Engineer: The target is the calcitonin gene-related peptide type 1 receptor, represented by this sequence: MAQAEEEGFNQTELGVTRNKIMTAQYECYQKIMQDPIQQGEGLYCNRTWDGWLCWNDVAAGTESMQYCPDYFQDFDPSEKVTKICDQDGNWFRHPYSNRTWTNYTLCNNSTHEKVKVCSNCELKSALDFKTAQ

The starting design is a 91-residue minibinder: SNNLTPAQKKREEERASSHADFAEEFVETVKEKMEETDSPAEKAKLKKMLQTFQKLAEKALKRMEKLGSSLAKKVKKVIKKLKKVIKKLSQ

Here is the predicted structure of the unmutated complex.
Amino acid sequence: MAQAEEEGFNQTELGVTRNKIMTAQYECYQKIMQDPIQQGEGLYCNRTWDGWLCWNDVAAGTESMQYCPDYFQDFDPSEKVTKICDQDGNWFRHPYSNRTWTNYTLCNNSTHEKVKVCSNCELKSALDFKTAQ
Amino acid sequence: SNNLTPAQKKREEERASSHADFAEEFVETVKEKMEETDSPAEKAKLKKMLQTFQKLAEKALKRMEKLGSSLAKKVKKVIKKLKKVIKKLSQ
């Protein structure tokens, strides 16, 4: 309710957020395409774009971390996003979707009540499925 | 050189396939953005971004052609998509 009030997402704010994500995506793909490939003997998860953040090559068996992006007002930029590279050099897959998944769950301190009251949180919740890649 | 080991060739092919996938995904992102804007400045920015990816994809194509890789066909398809959208942004 409160986040669905007149100060919630409008077309200008949605456009700014989409521009931020698109710019980050462009920079990520440009980096992925330009950086030399890893030629070592060890297993690695390949650099990738998860829908919101860019991830470098990561050694197998490593949990990589970054700060939460500033795309959404209810994201805490001091919290961490994590992405697990398993022992076989594959990015962790969410067991429900069986798609690669990045853990954004710490970025918001959302509760059932916060999510149920905020209509713009529905947009954020829908985007969580896209990061399950 | 064309004297890559089978493992090295596979890595180069995976790289080219990934580049094609990333470029194609970005083409879809740009198409969605085009529906939201008529700004000539924004269109010029989008066009320049796609032109950068076209140049990178063309490098990947040359590499796949030197290797005799069937992935050259996939990269060509993505380059065609990039050129089509770039043309729309020039109109």

Where do they meet?

Analyst: The structures and outcomes here are all computed predictions, not measurements. Binder helices 1 and 2 lie against a mostly helical stretch of the target. There, target M22, Y26, Y29, I32 and M33 form a largely hydrophobic strip, bordered by polar R18, N19, Q25 and Q30.

Engineer: How would binding shift if the binder took on F53M?

Analyst: It is predicted to stay about the same. Binder F53, in helix 2, rests against target Y26, Y29 and Q30. Methionine keeps the tyrosine contacts and loses Q30, so a flexible hydrophobic chain seems adequate in this setting. The starting design stays in place.

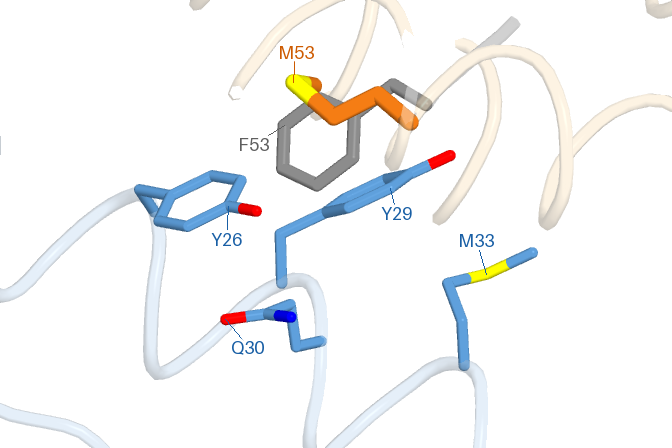
F53M is shown with the old side chain in gray, the new one in orange, and target Y26, Y29, Q30 and M33 in blue. The close-ups each come from a single predicted structure, whose polar contacts are dashed; only those that persist from model to model count as bonds in the text.

Engineer: True or false: the L46M mutant would outperform the starting design.

Analyst: True, it is predicted to bind better. Both side chains at this helix 2 position touch target M22, and elsewhere binder R11 gains a contact with target I37. The longer, unbranched methionine may fit its neighbor more comfortably, though the contacts leave the cause open. L46M is carried forward.

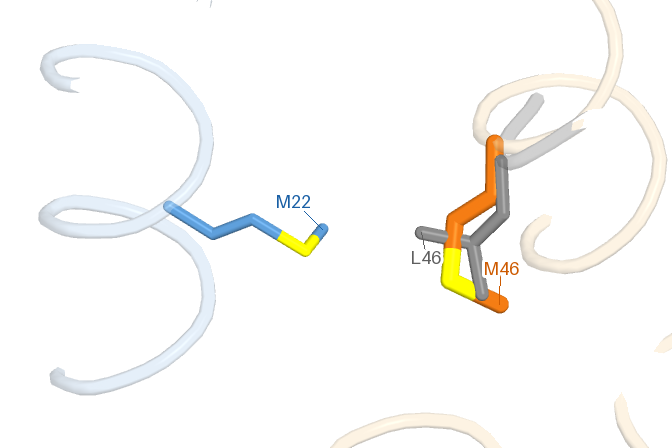
L46M is shown beside target M22.

Engineer: Imagine a version that differs from the best design so far only by F22M+L82I. How would its affinity compare?

Analyst: Its predicted affinity is higher. In helix 1, binder F22 touches target Y29 and I32, and methionine reaches M33 as well. Position 82, in helix 3, has no lasting target contact before or after. Binder R11 loses target I37, and binder F26 loses target Y29. The methionine's reach may help, but the substitutions arrive together, so neither can be credited alone. Both are carried forward.

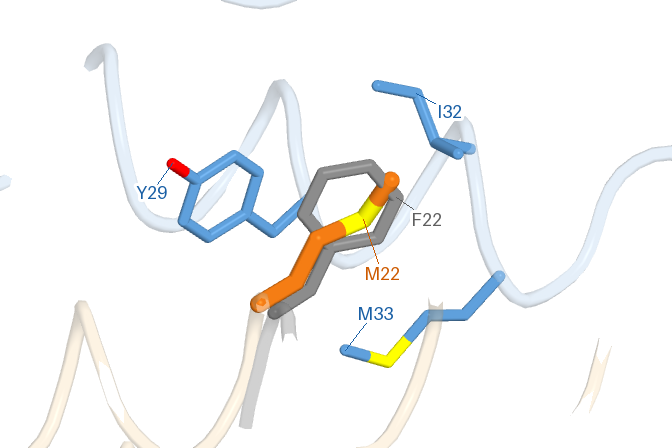
F22M is shown with target Y29, I32 and M33.

Engineer: What would M22L in the binder do to binding?

Analyst: Little change is expected. Leucine covers target Y29, I32 and M33 just as methionine does, and binder F26 regains target Y29. This patch appears to accept either aliphatic side chain. The best design so far keeps methionine.

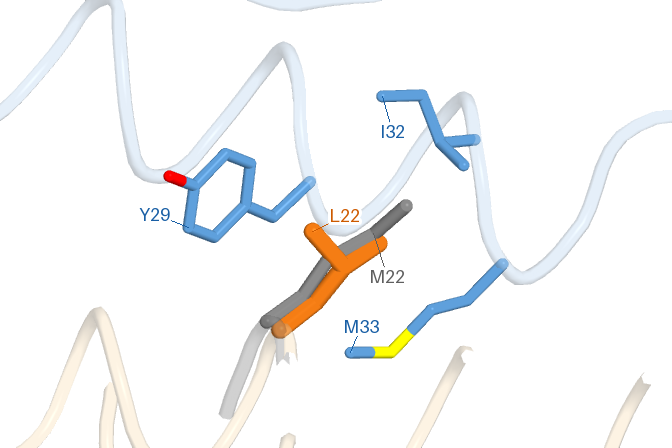
Binder M22L is shown with target Y29, I32 and M33.

Engineer: True or false: H19F would beat the best design so far.

Analyst: False, it is predicted to bind far worse. Phenylalanine keeps the contact that this helix 1 histidine makes with target M33. Binder R15 gains target M33 and binder F26 gains target Y29, but in helix 2, F53 loses target Q30 and M33, and L56 loses target Q34. The larger, nonpolar ring may disturb how the helices share the surface around M33.

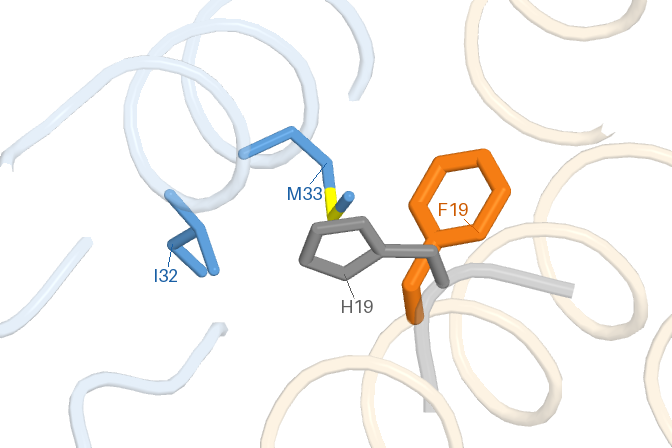
H19F is shown with target I32 and M33.

Engineer: How would binding shift if the best design so far now took on F53M?

Analyst: It is predicted to weaken sharply. Here binder F53 touches target Y26, Y29, Q30 and M33, while methionine holds only the tyrosines. The binder settles differently, bringing its H19 against target I32 and its A23 against target Y29. Binder M22 loses target M33, and the hydrogen bonds from binder E25 to target Y29 and binder K45 to target T23 disappear. The same substitution is neutral in the starting design, so the ring's importance seems to depend on the rest of the binder.

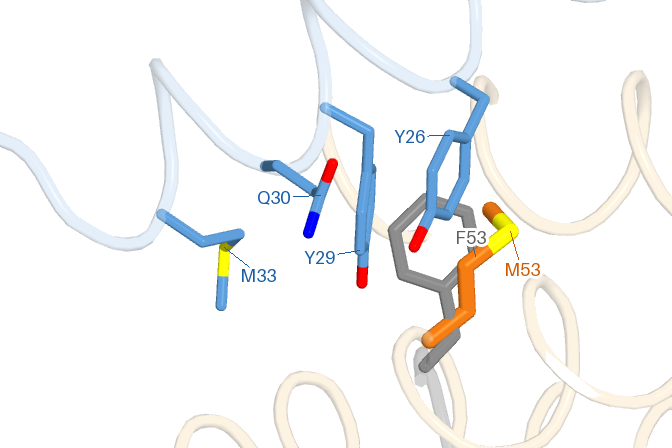
F53M is shown with target Y26, Y29, Q30 and M33.

Engineer: True or false: the F26Y mutant would outperform the best design so far.

Analyst: False, its modelled binding is much poorer. Binder F26, in helix 1, lies against target M22, Q25 and Y26. Tyrosine keeps the latter two but trades target M22 for Y29. Its added hydroxyl needs room and a hydrogen-bond partner, which this spot may not offer.

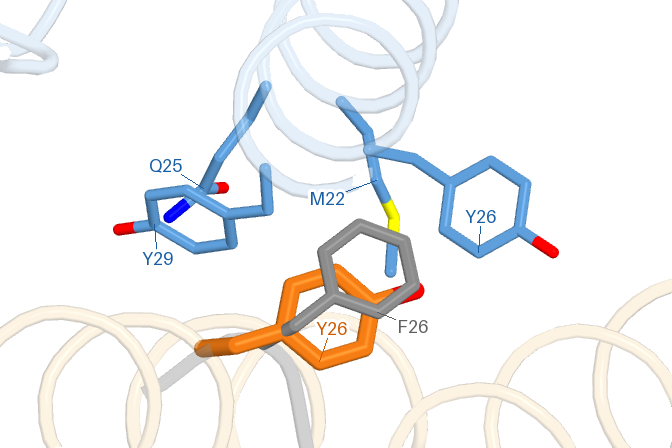
Binder F26Y is shown with target M22, Q25, Y26 and Y29.

Engineer: Suppose the only change is E36D. How would affinity compare?

Analyst: Predicted affinity is roughly unchanged. Binder E36, in helix 1, lies along target R18 and forms a salt bridge with it. The shorter aspartate keeps the bridge without the packing, and hydrogen bonds from binder E42 to target N19 and binder K45 to target T23 drop away. Charge may matter more than length here. Glutamate stays.

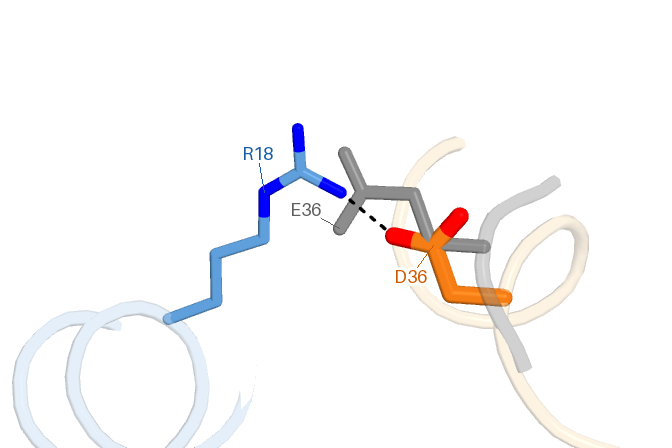
E36D is shown beside target R18.

Engineer: How would binding respond to E25F?

Analyst: It is expected to weaken greatly. Binder E25, in helix 1, forms a hydrogen bond with target Y29. Phenylalanine cannot make that bond and leans on target Q25 instead. The new packing is apparently a poor exchange for giving the tyrosine a polar partner.

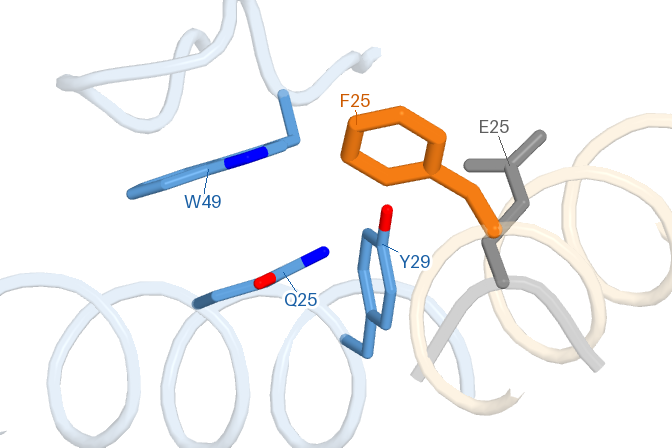
E25F is shown with target Q25, Y29 and W49.

Engineer: True or false: F26H would improve on the best design so far.

Analyst: False, predicted binding is far worse. Binder F26 sits against target M22, Q25 and Y26, but the mutant cannot be placed reliably on the target, so its contacts are unknown. A smaller, more polar ring plausibly suits these mostly hydrophobic surroundings poorly.

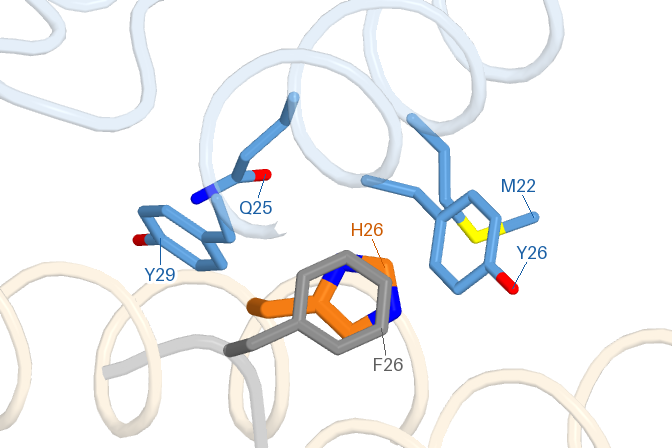
F26H is shown with target M22, Q25, Y26 and Y29.

Engineer: Imagine the best design so far with just K33N added. Where would its affinity stand?

Analyst: Higher, by prediction. Binder K33, in helix 1, hydrogen-bonds to target N19 and touches target M22. Asparagine retains only the M22 contact, so the contacts do not explain the gain. One possibility is that removing a positive charge near target R18 helps. K33N is carried forward.

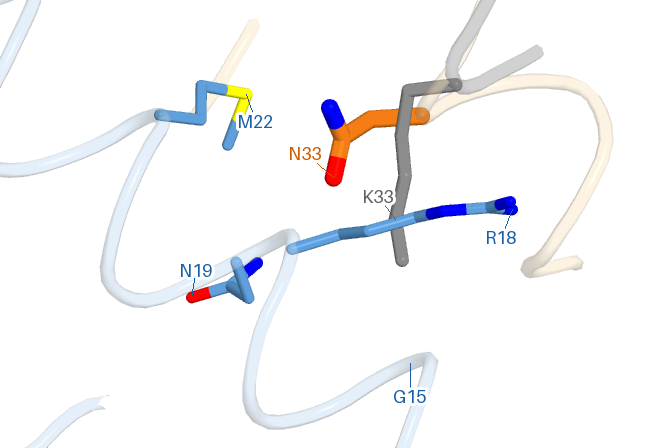
K33N is shown with target G15, R18, N19 and M22.

Engineer: How would binding shift with E42Y?

Analyst: It is predicted to weaken. Binder E42, in helix 2, only grazes target N19, whereas tyrosine settles against it. That closer contact does not account for the decline. Perhaps this polar edge of the site suits a charged side chain better than a bulky ring.

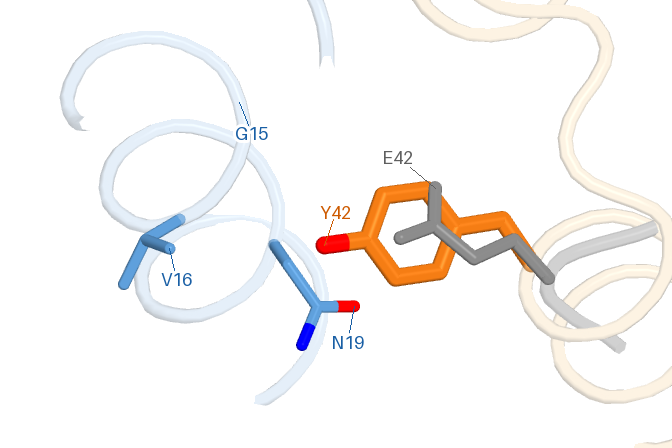
E42Y is shown with target G15, V16 and N19, with the old binder superimposed on the new pose.

Engineer: True or false: with K33N in place, binder M22L would outperform the best design so far.

Analyst: False, the two are predicted to tie. Leucine again matches methionine's contacts with target Y29, I32 and M33, which supports the idea that either can cover this patch. Methionine stays.

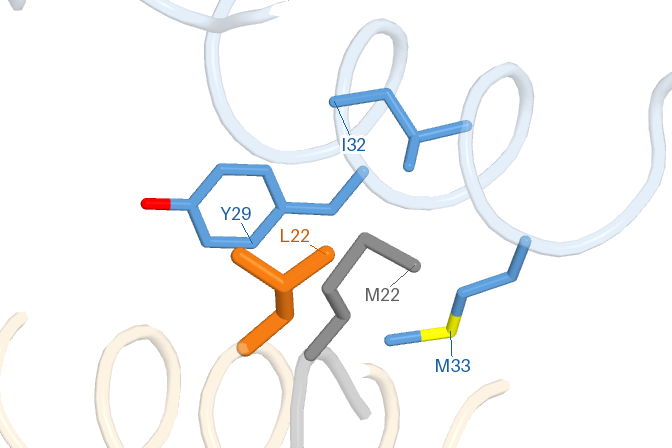
Binder M22L is shown beside target Y29, I32 and M33.

Engineer: Picture a mutant that differs only by T29W. How would its affinity compare?

Analyst: Its computed affinity is much lower. Binder T29, in helix 1, touches target M22 and Q25 and hydrogen-bonds to Q25. Tryptophan gives up Q25 and lies against target R18 and M22. Binder N33 also loses target M22, binder F53 loses target Q30, and binder R15 loses its hydrogen bond to the backbone of target M33. Such scattered losses suggest that the large ring disrupts the fit along the interface.

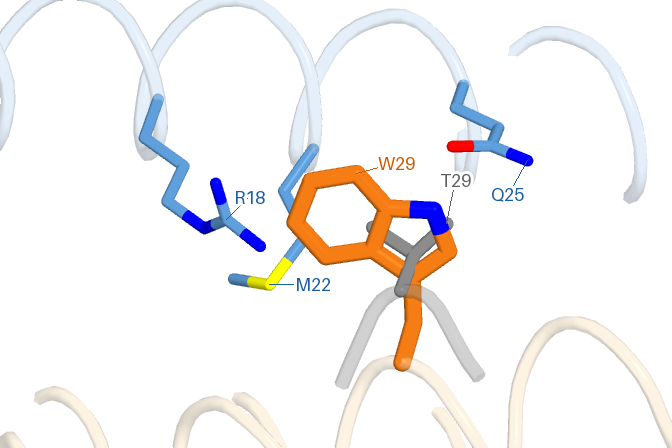
T29W is shown with target R18, M22 and Q25.

Engineer: What would happen to binding if the binder took on K66Q?

Analyst: It is predicted to hold steady. Neither lysine nor glutamine at this helix 2 position makes a persistent target contact, which probably explains why removing the charge matters little. Lysine stays.

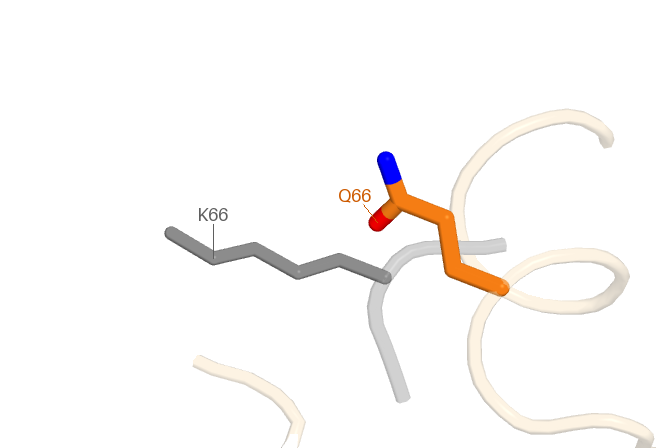
K66Q is shown with no target residue near enough to draw.

Engineer: True or false: the T29S mutant would beat the best design so far.

Analyst: False, their predicted binding is about equal. Serine loses threonine's packing against target M22 and Q25 but preserves the hydrogen bond to Q25. Taken with the tryptophan result, this suggests that small size and a hydroxyl are what suit the position. Threonine stays.

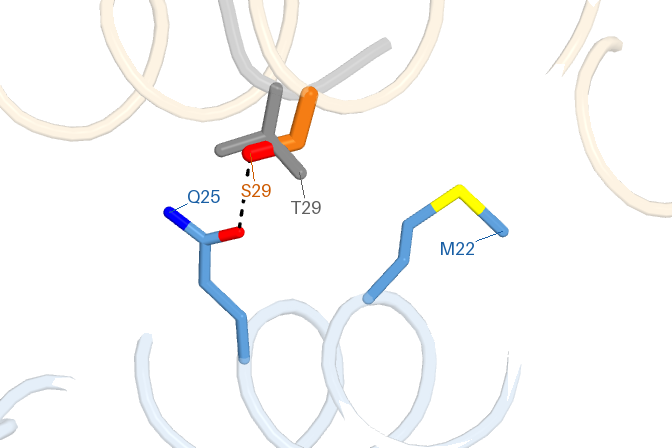
T29S is shown with target M22 and Q25.

Engineer: Imagine changing only binder residue 19, as H19N. How would affinity compare?

Analyst: It is expected to be comparable. Asparagine touches target M33 as histidine does. Phenylalanine also keeps that contact yet fares far worse, so modest size or polarity may be the deciding feature. Histidine stays.

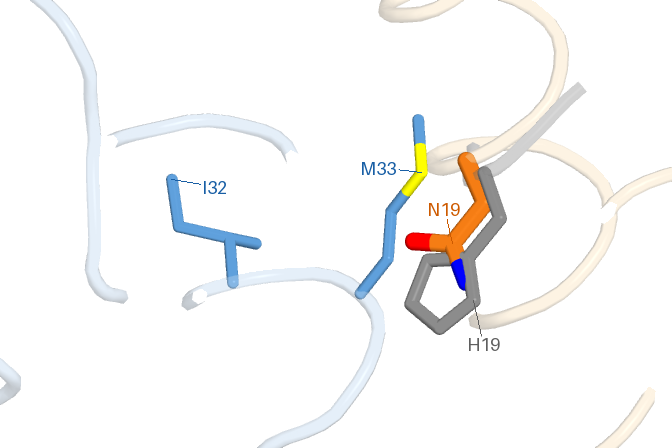
Binder H19N is shown with target I32 and M33.

Engineer: How would binding shift if the binder took on F26V?

Analyst: It is predicted to weaken. Binder F26 here spans target M22, Q25, Y26 and Y29, while valine reaches only Y29. Binder M49 gains target M22, but binder T29 no longer packs against target Q25. Valine is hydrophobic but probably too small to fill the ring's space.

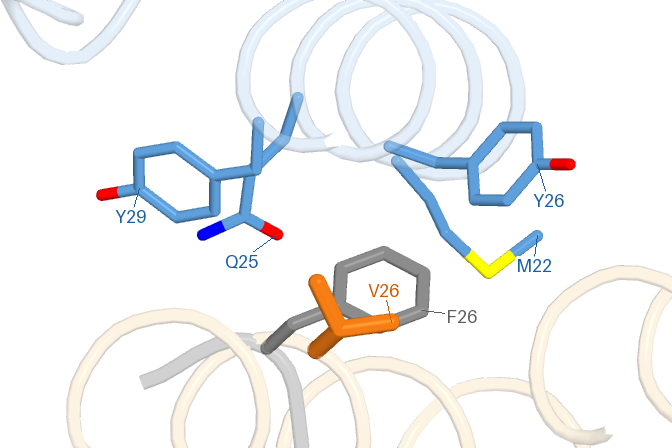
F26V is shown with target M22, Q25, Y26 and Y29.

Engineer: Which design comes out best overall?

Analyst: The one carrying F22M+K33N+L46M+L82I. It is predicted to bind far better than the start, and its interface is modelled with confidence. Its sequence is: SNNLTPAQKKREEERASSHADMAEEFVETVKENMEETDSPAEKAKMKKMLQTFQKLAEKALKRMEKLGSSLAKKVKKVIKKIKKVIKKLSQ

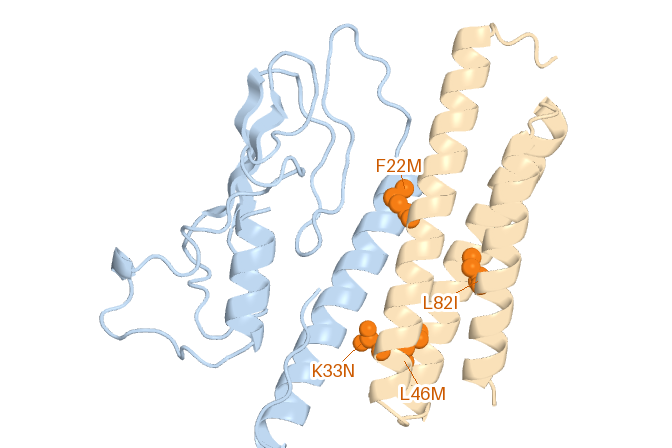
The whole final complex is shown with the target in pale blue, the binder in pale orange, and side chains that differ from the start as orange spheres.

Engineer: So what does this target want from a binder?

Analyst: The predictions favor close hydrophobic coverage from helices 1 and 2. Binder F26 spans target M22, Q25, Y26 and Y29, and outperforms tyrosine, histidine and valine. Binder F53 covers the same tyrosines plus target Q30 and M33, and is a safer choice than methionine. Methionine or leucine suits binder position 22, while methionine is preferred to leucine at 46. Binder M49, T52 and L56 add to this surface, though no substitution tests them.

Around that core, the predictions favor polar side chains on the binder: E25 for its hydrogen bond to target Y29, threonine or serine at 29 for target Q25, and either acidic residue at 36 for target R18. Asparagine does better than lysine at binder position 33, and histidine or asparagine serves at 19. They argue against making binder position 26 smaller or more polar, and against large aromatic replacements for the polar residues at 19, 25, 29 and 42.